Biochemist: The target is a cysteine-rich CPCC domain-containing protein from the Terrabacteria group.

Target sequence: MTSPTSSTDPSGRQGYSCPSCGYLTLRARAMYEICQVCGWEDTGQGDEDADEYRGGPNRVTLTEARENFRAIGASEERLLGQVRPPKDSEIPDHGR

Starting antibody Fv: VH: QVQLVQSGAEVKKPGASVKVSCKAFGYTFTKYTIHWVRQAPGQGLEWVGWIYAKSGTTNYAQKFQGRVTMTRDTSISTAYMELSRLRSDDTAVYYCARLVLRDYPEDNGAYWGQGTMVTVSS VL: DIQMTQSPSSVSASVGDRVTIACRASQSVSIYLNWYQQRPGKAPQLLIYAATNLASGVPSRFSGSGSGTDFTLTINSLQPEDFATYYCQQGAGLSYTFGGGTKLEIK

The predicted pose of the binder on its target:
């Protein structure tokens, strides 16, 4: 989404996709950033280890987080009161 | 084919309770929420709440807090809504529905039960 | 709860007319705004999801627009089957809310 041309300043919001919800909420992958849309803390899990419970800050597997987000709008039920809808800038540019 | 089939019409007196059932067919019941929406005669749609079939977690409209209880039985793919301390203005058709939460293509359908008429009269 | 204000409450129109229905949210719902069509005596049917996307089988004369708080449903070239009641619905946060409805009547 950012232009490949030089000298364009980024907006200060990087466009990395949250592995749980798919919205562009992360400044970088695997930096322990909490996605504000779904509540997943990005410890670096992805498709290859989505079914693994890795311990740490998330109480569910990535697969479970994806299912929960689809159903209730958060990666974990305990986070329902803390998450928000995506901003326009966080919505991937495919199909919008 | 996704289908939601509701229990039959009920006639109740003020102060009673009603429990409406909603049996799901044609999809994995535990992957989705079931929403309850009511419509009084000649009026618009009013959201009552949802239940997540996987966990039984619920969220209710503020208006119904303390009077509504939603449950489910995953062994028979059935959701329930119970409304207590009924008043005449609770007279409505009560729908269960699987609603769209996001623009996720595989799950972008909305499916409604046929509705259950609940009549509250003295 | 997020309040949804829908206008107008009713409109009379003729076959072939263009009709626009508005929906405003009391706070941002992002793109989590759906439109439903309800014929008399029937359950509602999904028309538009995520503000702009047509549900399966919905004719292209229907379109949705908006994001955040202000949304519009447009019907270009009304057909006889389009005379129904239309509802917007937000699915953002924990609660859902419907607009009050717009009854579209034949003139």
């Amino acid at each position: 989404m950012t232009s490949p041309t030089s000298s364009t300043d980024p907006s200060g919001r990087q466009g990395y996709s949250c592995p749980s919800c798919g919205y562009l909420t992360l400044r970088a992958r695997a930096m322990y950033e909490i996605c504000q849309v779904c509540g997943w803390e990005d410890t670096g899990q992805g498709d290859e280890d989505a079914d693994e419970y890795r311990g740490g800050p998330n109480r569910v597997t990535l697969t479970e987080a994806r299912e929960n987000f689809r159903a209730i709008g958060a990666s974990e039920e305990r986070l329902l009161g803390q998450v928000r809808p995506p901003k326009d800038s966080e919505i991937p540019d495919h199909g919008r | 084919q996704v289908q939601l089939v509701q229990s039959g019409a009920e006639v109740k007196k003020p102060g009673a309770s009603v429990k409406v059932s909603c049996k799901a067919f044609g999809y994995t019941f535990t992957k989705y929420t079931i929403h309850w929406v009511r419509q009084a005669p000649g009026q618009g749609l009013e959201w009552v709440g949802w239940i997540y079939a996987k966990s039984g977690t619920t969220n209710y409209a503020q208006k119904f807090q303390g009077r509504v209880t939603m449950t489910r039985d995953t062994s028979i793919s059935t959701a329930y809504m119970e409304l207590s301390r009924l008043r005449s203005d609770d007279t409505a058709v009560y729908y269960c529905a699987r609603l769209v939460l996001r623009d996720y293509p595989e799950d972008n359908g909305a499916y409604w039960g046929q509705g259950t008429m609940v009549t509250v009269s003295s | 709860d997020i309040q949804m204000t829908q206008s107008p409450s009713s409109v009379s129109a003729s076959v072939g007319d263009r009709v626009t229905i508005a929906c405003r949210a009391s706070q941002s719902v992002s793109i989590y705004l759906n439109w439903y069509q309800q014929r008399p005596g029937k359950a509602p049917q999904l028309l538009i999801y995520a503000a702009t996307n047509l549900a399966s089988g919905v004719p292209s004369r229907f379109s949705g627009s908006g994001s955040g708080t202000d949304f519009t449903l447009t019907i270009n070239s009304l057909q006889p089957e389009d005379f129904a009641t239309y509802y917007c619905q937000q699915g953002a946060g924990l609660s859902y809310t419907f607009g009050g409805g717009t009854k579209l009547e034949i003139k």

Structural biologist: All the structures and binding changes here are computational predictions, not experimental observations.

Biochemist: Numbering sequentially along the heavy chain (HC) and light chain (LC), how does HC Tyr52Arg/HC Arg102Glu/LC Tyr32Leu do?

Structural biologist: It ranks far lower than the start, which remains the parent, our running best. In the parent, HC Tyr52 hydrogen-bonds to target Asn68 and rests against Ala71 and Ile72, while LC Tyr32 hydrogen-bonds to target Tyr23 and covers Pro85 and Pro86. HC Arg102 only grazes the target. The candidate cannot be placed reliably, and no single edit can be blamed.

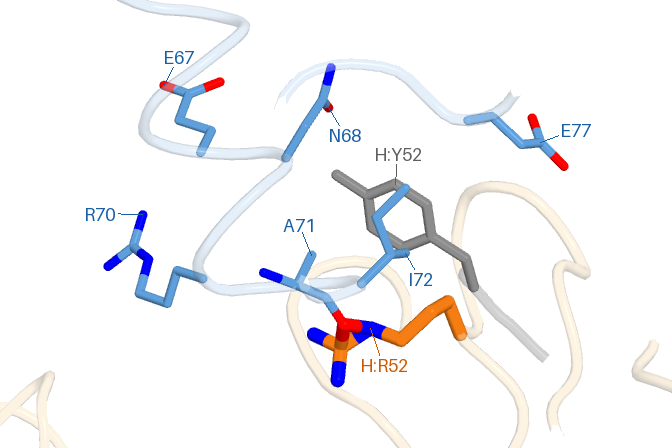
HC Tyr52Arg, with the old side chain gray, the new one orange, and target residues including Asn68, Ala71 and Ile72 blue. Throughout, dashed lines are the polar contacts of just the one model drawn; some don't hold up in repeat predictions, and the text doesn't count them.

Biochemist: What about HC Asp107Tyr?

Structural biologist: Predicted affinity decreases, so the edit is dropped. The aspartate forms a salt bridge with target Arg70, whereas tyrosine just lies against it. Losing that charge pair probably costs this parent more than it gains from new contacts by HC Arg102 and HC Tyr104.

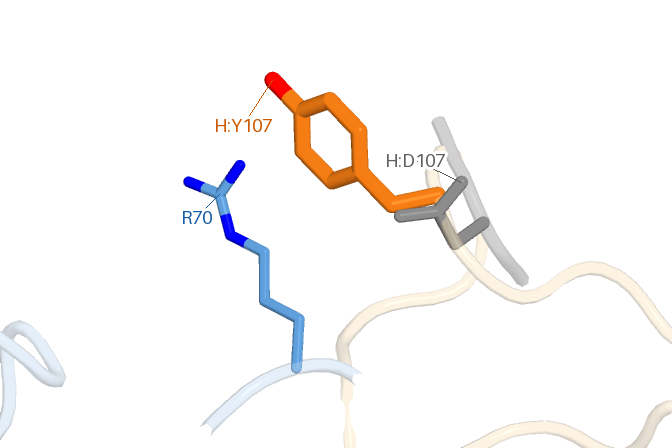
HC Asp107Tyr beside target Arg70.

Biochemist: And HC Lys54His?

Structural biologist: It ranks about the same, and the parent stays. Histidine gives up the lysine's salt bridge to target Glu67 and merely brushes Asn68. However, HC Lys31 now pairs with target Glu67, which may compensate.

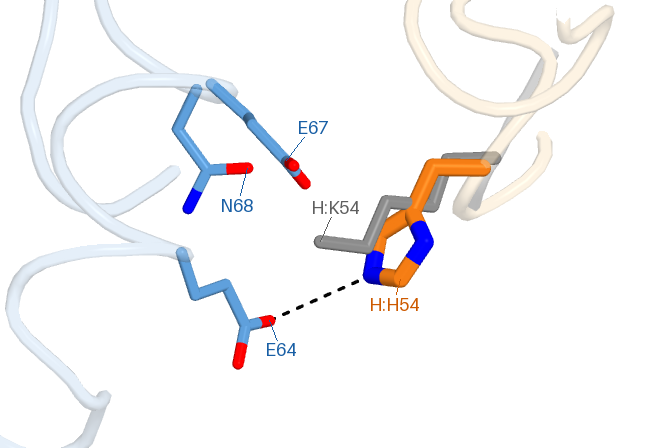
HC Lys54His near target Glu64, Glu67 and Asn68.

Biochemist: What does HC Tyr104Arg do?

Structural biologist: This candidate is expected to be a weaker binder and is set aside. The tyrosine, in CDR-H3, leans on target Arg70. Arginine instead meets target Phe69 and hydrogen-bonds to the Cys21 backbone. Those contacts apparently don't make up for the ring, and another positive charge near target Arg70 may be unfavorable.

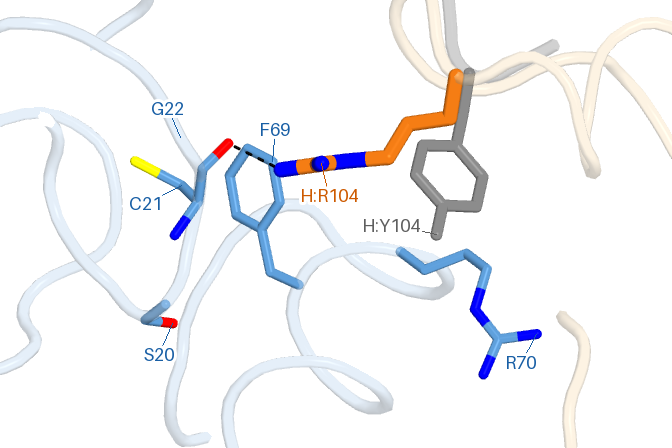
HC Tyr104Arg with target Cys21, Phe69 and Arg70.

Biochemist: How does HC Leu101Asp/LC Ser30Thr/LC Ile31Val fare?

Structural biologist: Predicted affinity decreases sharply, so the parent stands. There, HC Leu101 contacts target Arg70 and Ala71, LC Ser30 hydrogen-bonds to the backbone of target Pro86, and LC Ile31 meets target Ile91. Burying a charge in place of leucine could be costly, but with three edits and no dependable model of the complex, that is a guess.

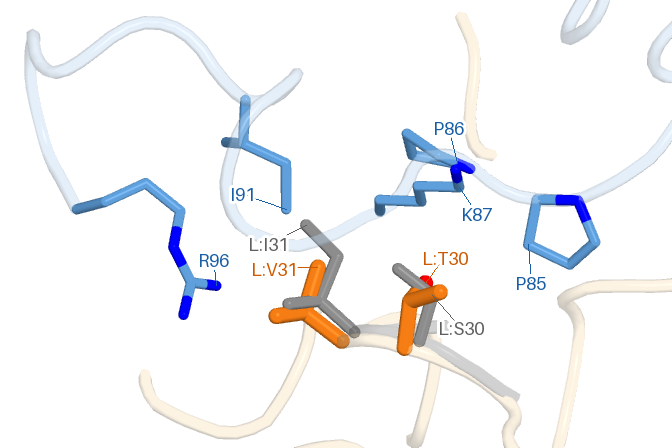
LC Ser30Thr/LC Ile31Val laid onto the parent's pose, near target Pro86 and Ile91.

Biochemist: What happens with HC Asp103Gly?

Structural biologist: It ranks higher and becomes the parent. Both residues only skim the target, so the main changes are elsewhere. HC Arg102 gains a backbone-to-backbone hydrogen bond with target Arg70, HC Lys31 settles against target Glu67, and HC Thr33 against target Ala71, although HC Tyr104 leaves target Arg70. Glycine's flexibility may help this version of CDR-H3 seat itself.

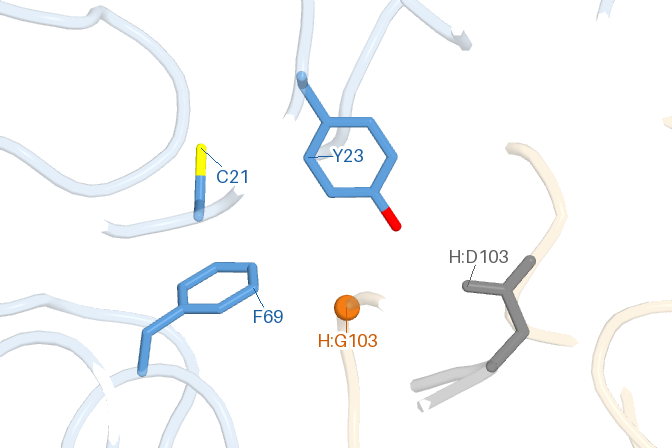
HC Asp103Gly near target Cys21, Tyr23 and Phe69, with the old binder laid onto the new pose.

Biochemist: And HC Thr33Phe/HC Trp50Ala/HC Tyr52Val?

Structural biologist: That ranks far lower and is discarded. The three original residues together cover target Ala71 and Ile72, with HC Tyr52 also bonding to target Asn68. No trustworthy arrangement emerges for the candidate. Removing two rings and adding one elsewhere plausibly spoils the fit around this nonpolar patch.

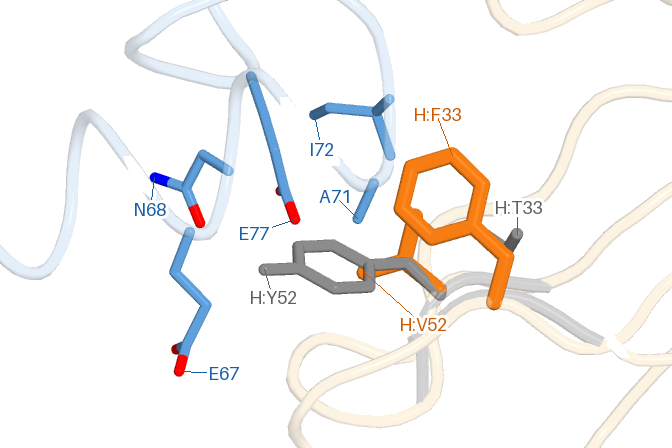
HC Tyr52Val/HC Thr33Phe laid onto the parent's pose, by target Asn68, Ala71 and Ile72.

Biochemist: What comes of HC Arg102Gly/HC Tyr104Trp/HC Pro105Arg?

Structural biologist: It is expected to be a much weaker binder, so the parent is kept. HC Arg102 lies against target Phe69 and Gly73 and bonds to the Arg70 backbone, while glycine hardly reaches the target. HC Tyr104 now sits on target Gly22, Tyr23 and Pro92, but tryptophan finds no lasting contact. Neither does HC Arg105, where proline grazed target Arg70. The loop loses much of its hold, though the edits' shares are unclear.

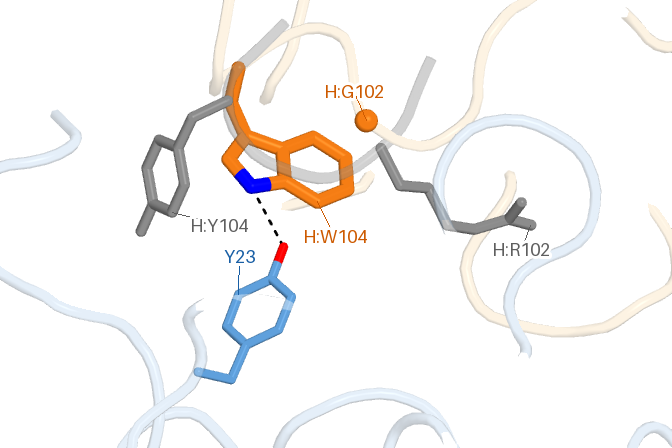
HC Tyr104Trp/HC Arg102Gly near target Tyr23, with the old binder laid onto the new pose.

Biochemist: How about HC Leu101His?

Structural biologist: Predicted affinity is essentially unchanged, and the leucine stays. Histidine keeps the packing against target Arg70 and adds a hydrogen bond to it. That bond may only repay the cost of taking a polar ring out of water.

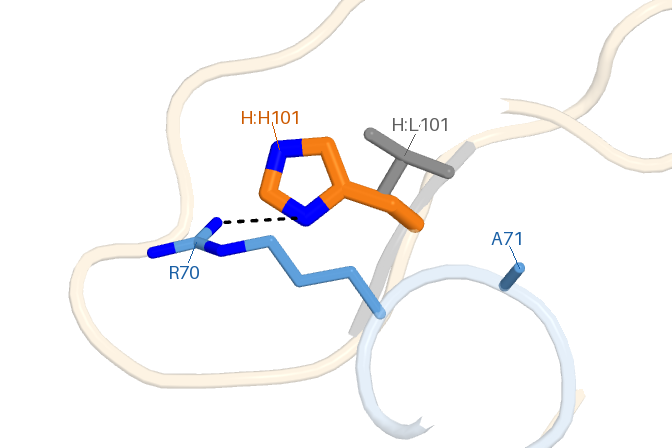
HC Leu101His beside target Arg70 and Ala71.

Biochemist: What about HC Lys31Asn/HC Thr57Tyr/LC Ile31His?

Structural biologist: Predicted affinity increases, and all three edits are carried forward. HC Tyr57 trades threonine's hydrogen bond to target Glu77 for packing across Glu77 and Leu80. LC His31 keeps the contact with target Ile91 and also lies against and hydrogen-bonds to Tyr23. HC Asn31 largely lets go of target Glu67. The broader coverage by the two rings is a likely explanation, but neither is tested alone.

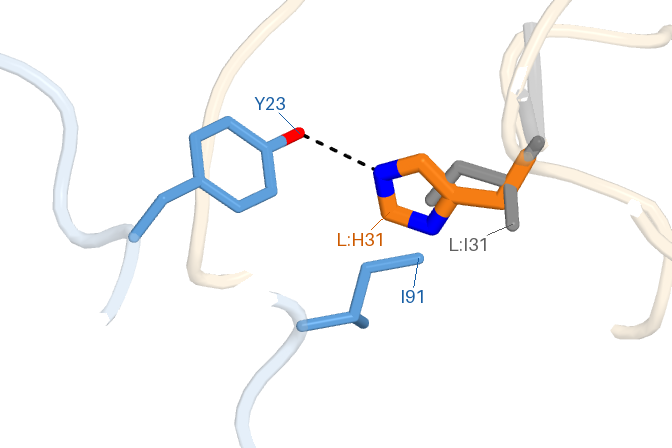
LC Ile31His with target Tyr23 and Ile91.

Biochemist: And LC Leu94Trp?

Structural biologist: It ranks far lower, so leucine is retained. This CDR-L3 residue rests on target Leu80. Tryptophan does too and also reaches target Gly81, while HC Asp107 gains a salt bridge to target Arg70. These contacts don't explain the drop.

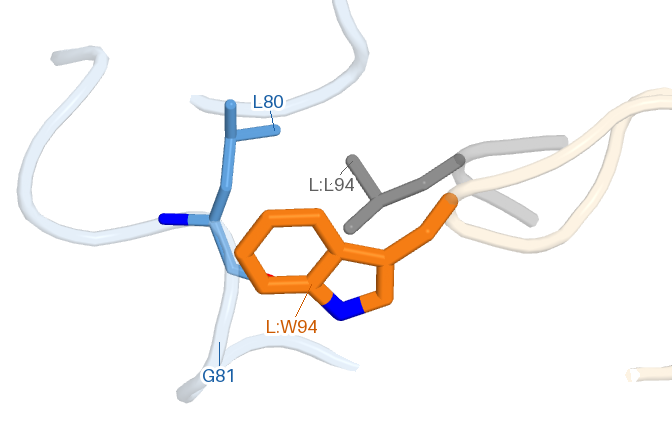
LC Leu94Trp beside target Leu80 and Gly81.

Biochemist: Where does HC Asn31Lys/HC Gly103Asp/HC Tyr104Asn land?

Structural biologist: It ranks lower and isn't kept. HC Asp103 gains a hydrogen bond to target Tyr23, but HC Asn104 loses the tyrosine's packing against target Tyr23 and Pro92. HC position 31 stays marginal. Elsewhere, LC Ser67 loses its hydrogen bond to target Asp88. The missing ring is a reasonable suspect, though this candidate doesn't isolate it.

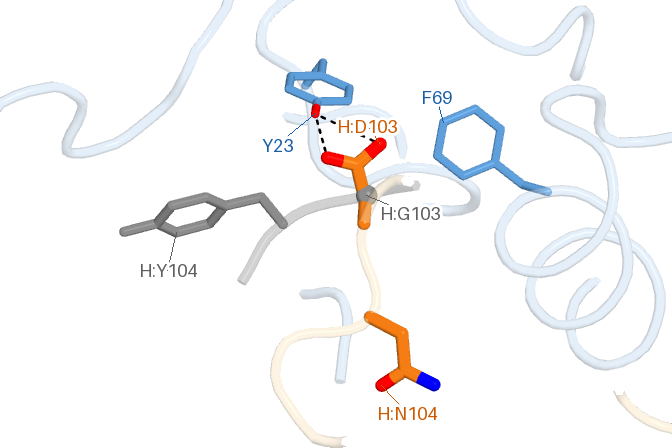
HC Tyr104Asn/HC Gly103Asp near target Tyr23 and Phe69, with the old binder laid onto the new pose.

Biochemist: What does HC Gly103Ser/HC Tyr104Trp/LC His31Asn give?

Structural biologist: A large decrease in predicted affinity, leaving the parent in place. HC Trp104 spreads over target Gly22, Tyr23, Pro92 and His94, but HC Ser103 makes no stable contact and LC Asn31 loses histidine's bond to target Tyr23. The binder shifts, breaking the hydrogen bonds from HC Arg102 to target Arg70 and from LC Tyr32 to target Tyr23. One larger footprint seems unable to offset those losses.

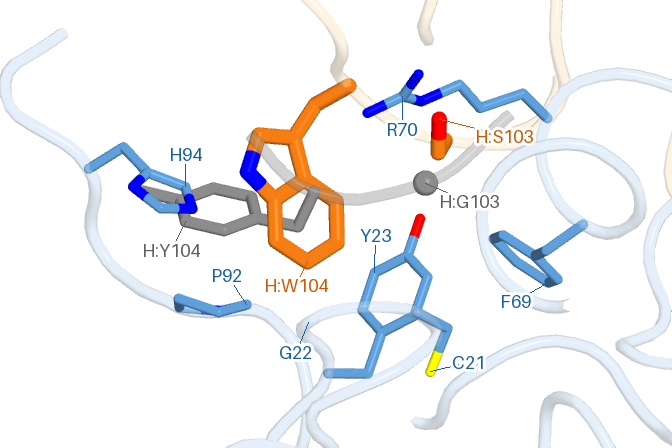
HC Tyr104Trp/HC Gly103Ser with target Gly22, Tyr23, Pro92 and His94.

Biochemist: And HC Asn31Lys/HC Pro105Arg/HC Asp107Asn?

Structural biologist: This is expected to be a stronger binder and becomes the parent. HC Lys31 again rests on target Glu67. HC positions 105 and 107 have no persistent target contact before or after, yet their neighbors gain some: HC Arg102 and HC Glu106 press against target Arg70, and HC Tyr104 makes a backbone hydrogen bond to target Tyr23. The loop edits may act indirectly, but their effect can't be separated from the lysine's.

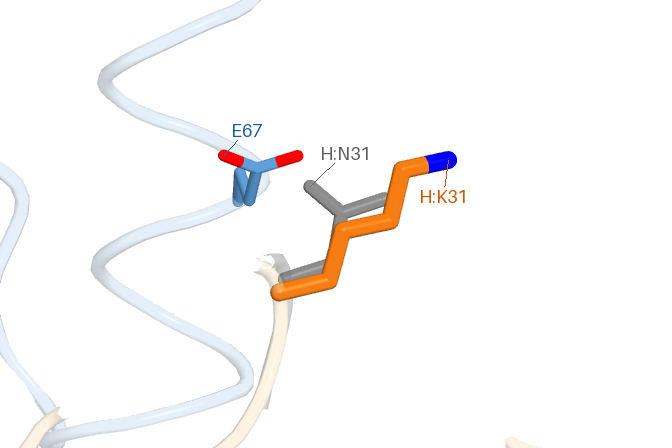
HC Asn31Lys beside target Glu67.

Biochemist: How does LC Tyr32Trp compare?

Structural biologist: It ranks about level with the parent, which stays. Tryptophan preserves the hydrogen bond to target Tyr23 and the contact with Pro86, adding packing against Tyr23, Phe69 and Pro85. Meanwhile, HC Arg102 loses its packing against target Arg70, perhaps cancelling the gain.

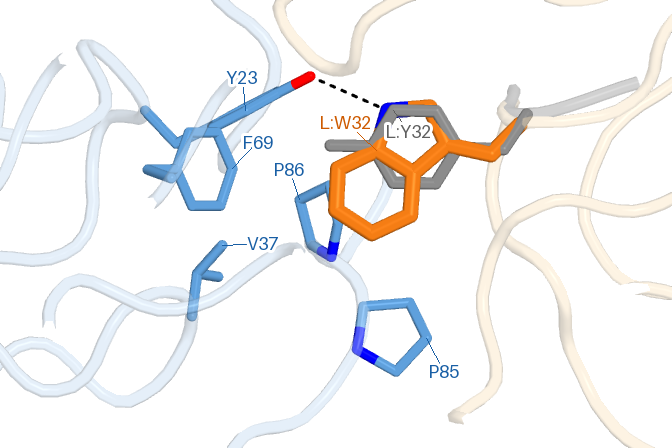
LC Tyr32Trp among target Tyr23, Phe69, Pro85 and Pro86.

Biochemist: What about HC Gly103Asp alone?

Structural biologist: Predicted affinity hardly moves, and glycine stays. Aspartate now lies against target Arg70, but HC Arg102 loses a bond to the backbone of target Ile72, and HC Tyr104 loses its contact with target Gly22 and its bond to Tyr23. Glycine's earlier advantage seems to depend on the surrounding sequence.

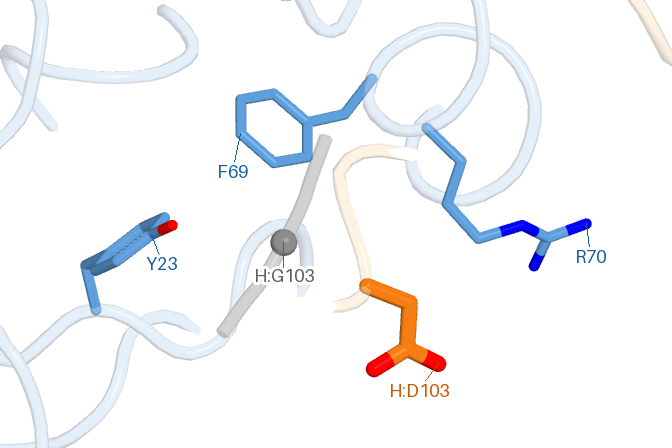
HC Gly103Asp near target Tyr23, Phe69 and Arg70.

Biochemist: Which design is best overall?

Structural biologist: The current parent, which ranks far higher than the start and has a confidently predicted interface. Its net edits are HC Thr57Tyr/HC Asp103Gly/HC Pro105Arg/HC Asp107Asn/LC Ile31His.

Its sequence: VH: QVQLVQSGAEVKKPGASVKVSCKAFGYTFTKYTIHWVRQAPGQGLEWVGWIYAKSGYTNYAQKFQGRVTMTRDTSISTAYMELSRLRSDDTAVYYCARLVLRGYRENNGAYWGQGTMVTVSS VL: DIQMTQSPSSVSASVGDRVTIACRASQSVSHYLNWYQQRPGKAPQLLIYAATNLASGVPSRFSGSGSGTDFTLTINSLQPEDFATYYCQQGAGLSYTFGGGTKLEIK

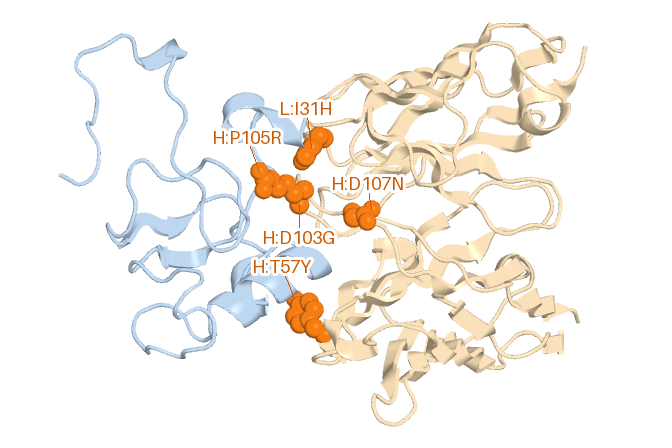
The whole final complex, with the target pale blue, the binder pale orange and side chains that differ from the start as orange spheres.

Biochemist: So what does this target want from a binder?

Structural biologist: The predictions favor aromatic cover for its helices: HC Trp50 and HC Tyr52 over the patch at target Ala71 and Ile72, and HC Tyr57 over target Glu77 and Leu80. They favor lysine near target Glu67, from HC position 54 or 31. Target Arg70 is held by packing from leucine or histidine at HC 101, the backbone of HC Arg102, and a salt bridge from HC Glu106.

Around target Tyr23, they favor ring-bearing residues that combine packing with hydrogen bonds: HC Tyr104, LC His31, and tyrosine or tryptophan at LC 32. LC Ser30 and LC Ser67 add hydrogen bonds to target Pro86 and Asp88, respectively. Glycine at HC 103 helps in one setting and is neutral in another.

They disfavor tryptophan at LC 94, arginine at HC 104, and tyrosine in place of a salt-bridged HC Asp107. Every candidate replacing HC Tyr52, HC Arg102 or HC Tyr104 ranks lower, though mostly alongside other edits, so those are best preserved.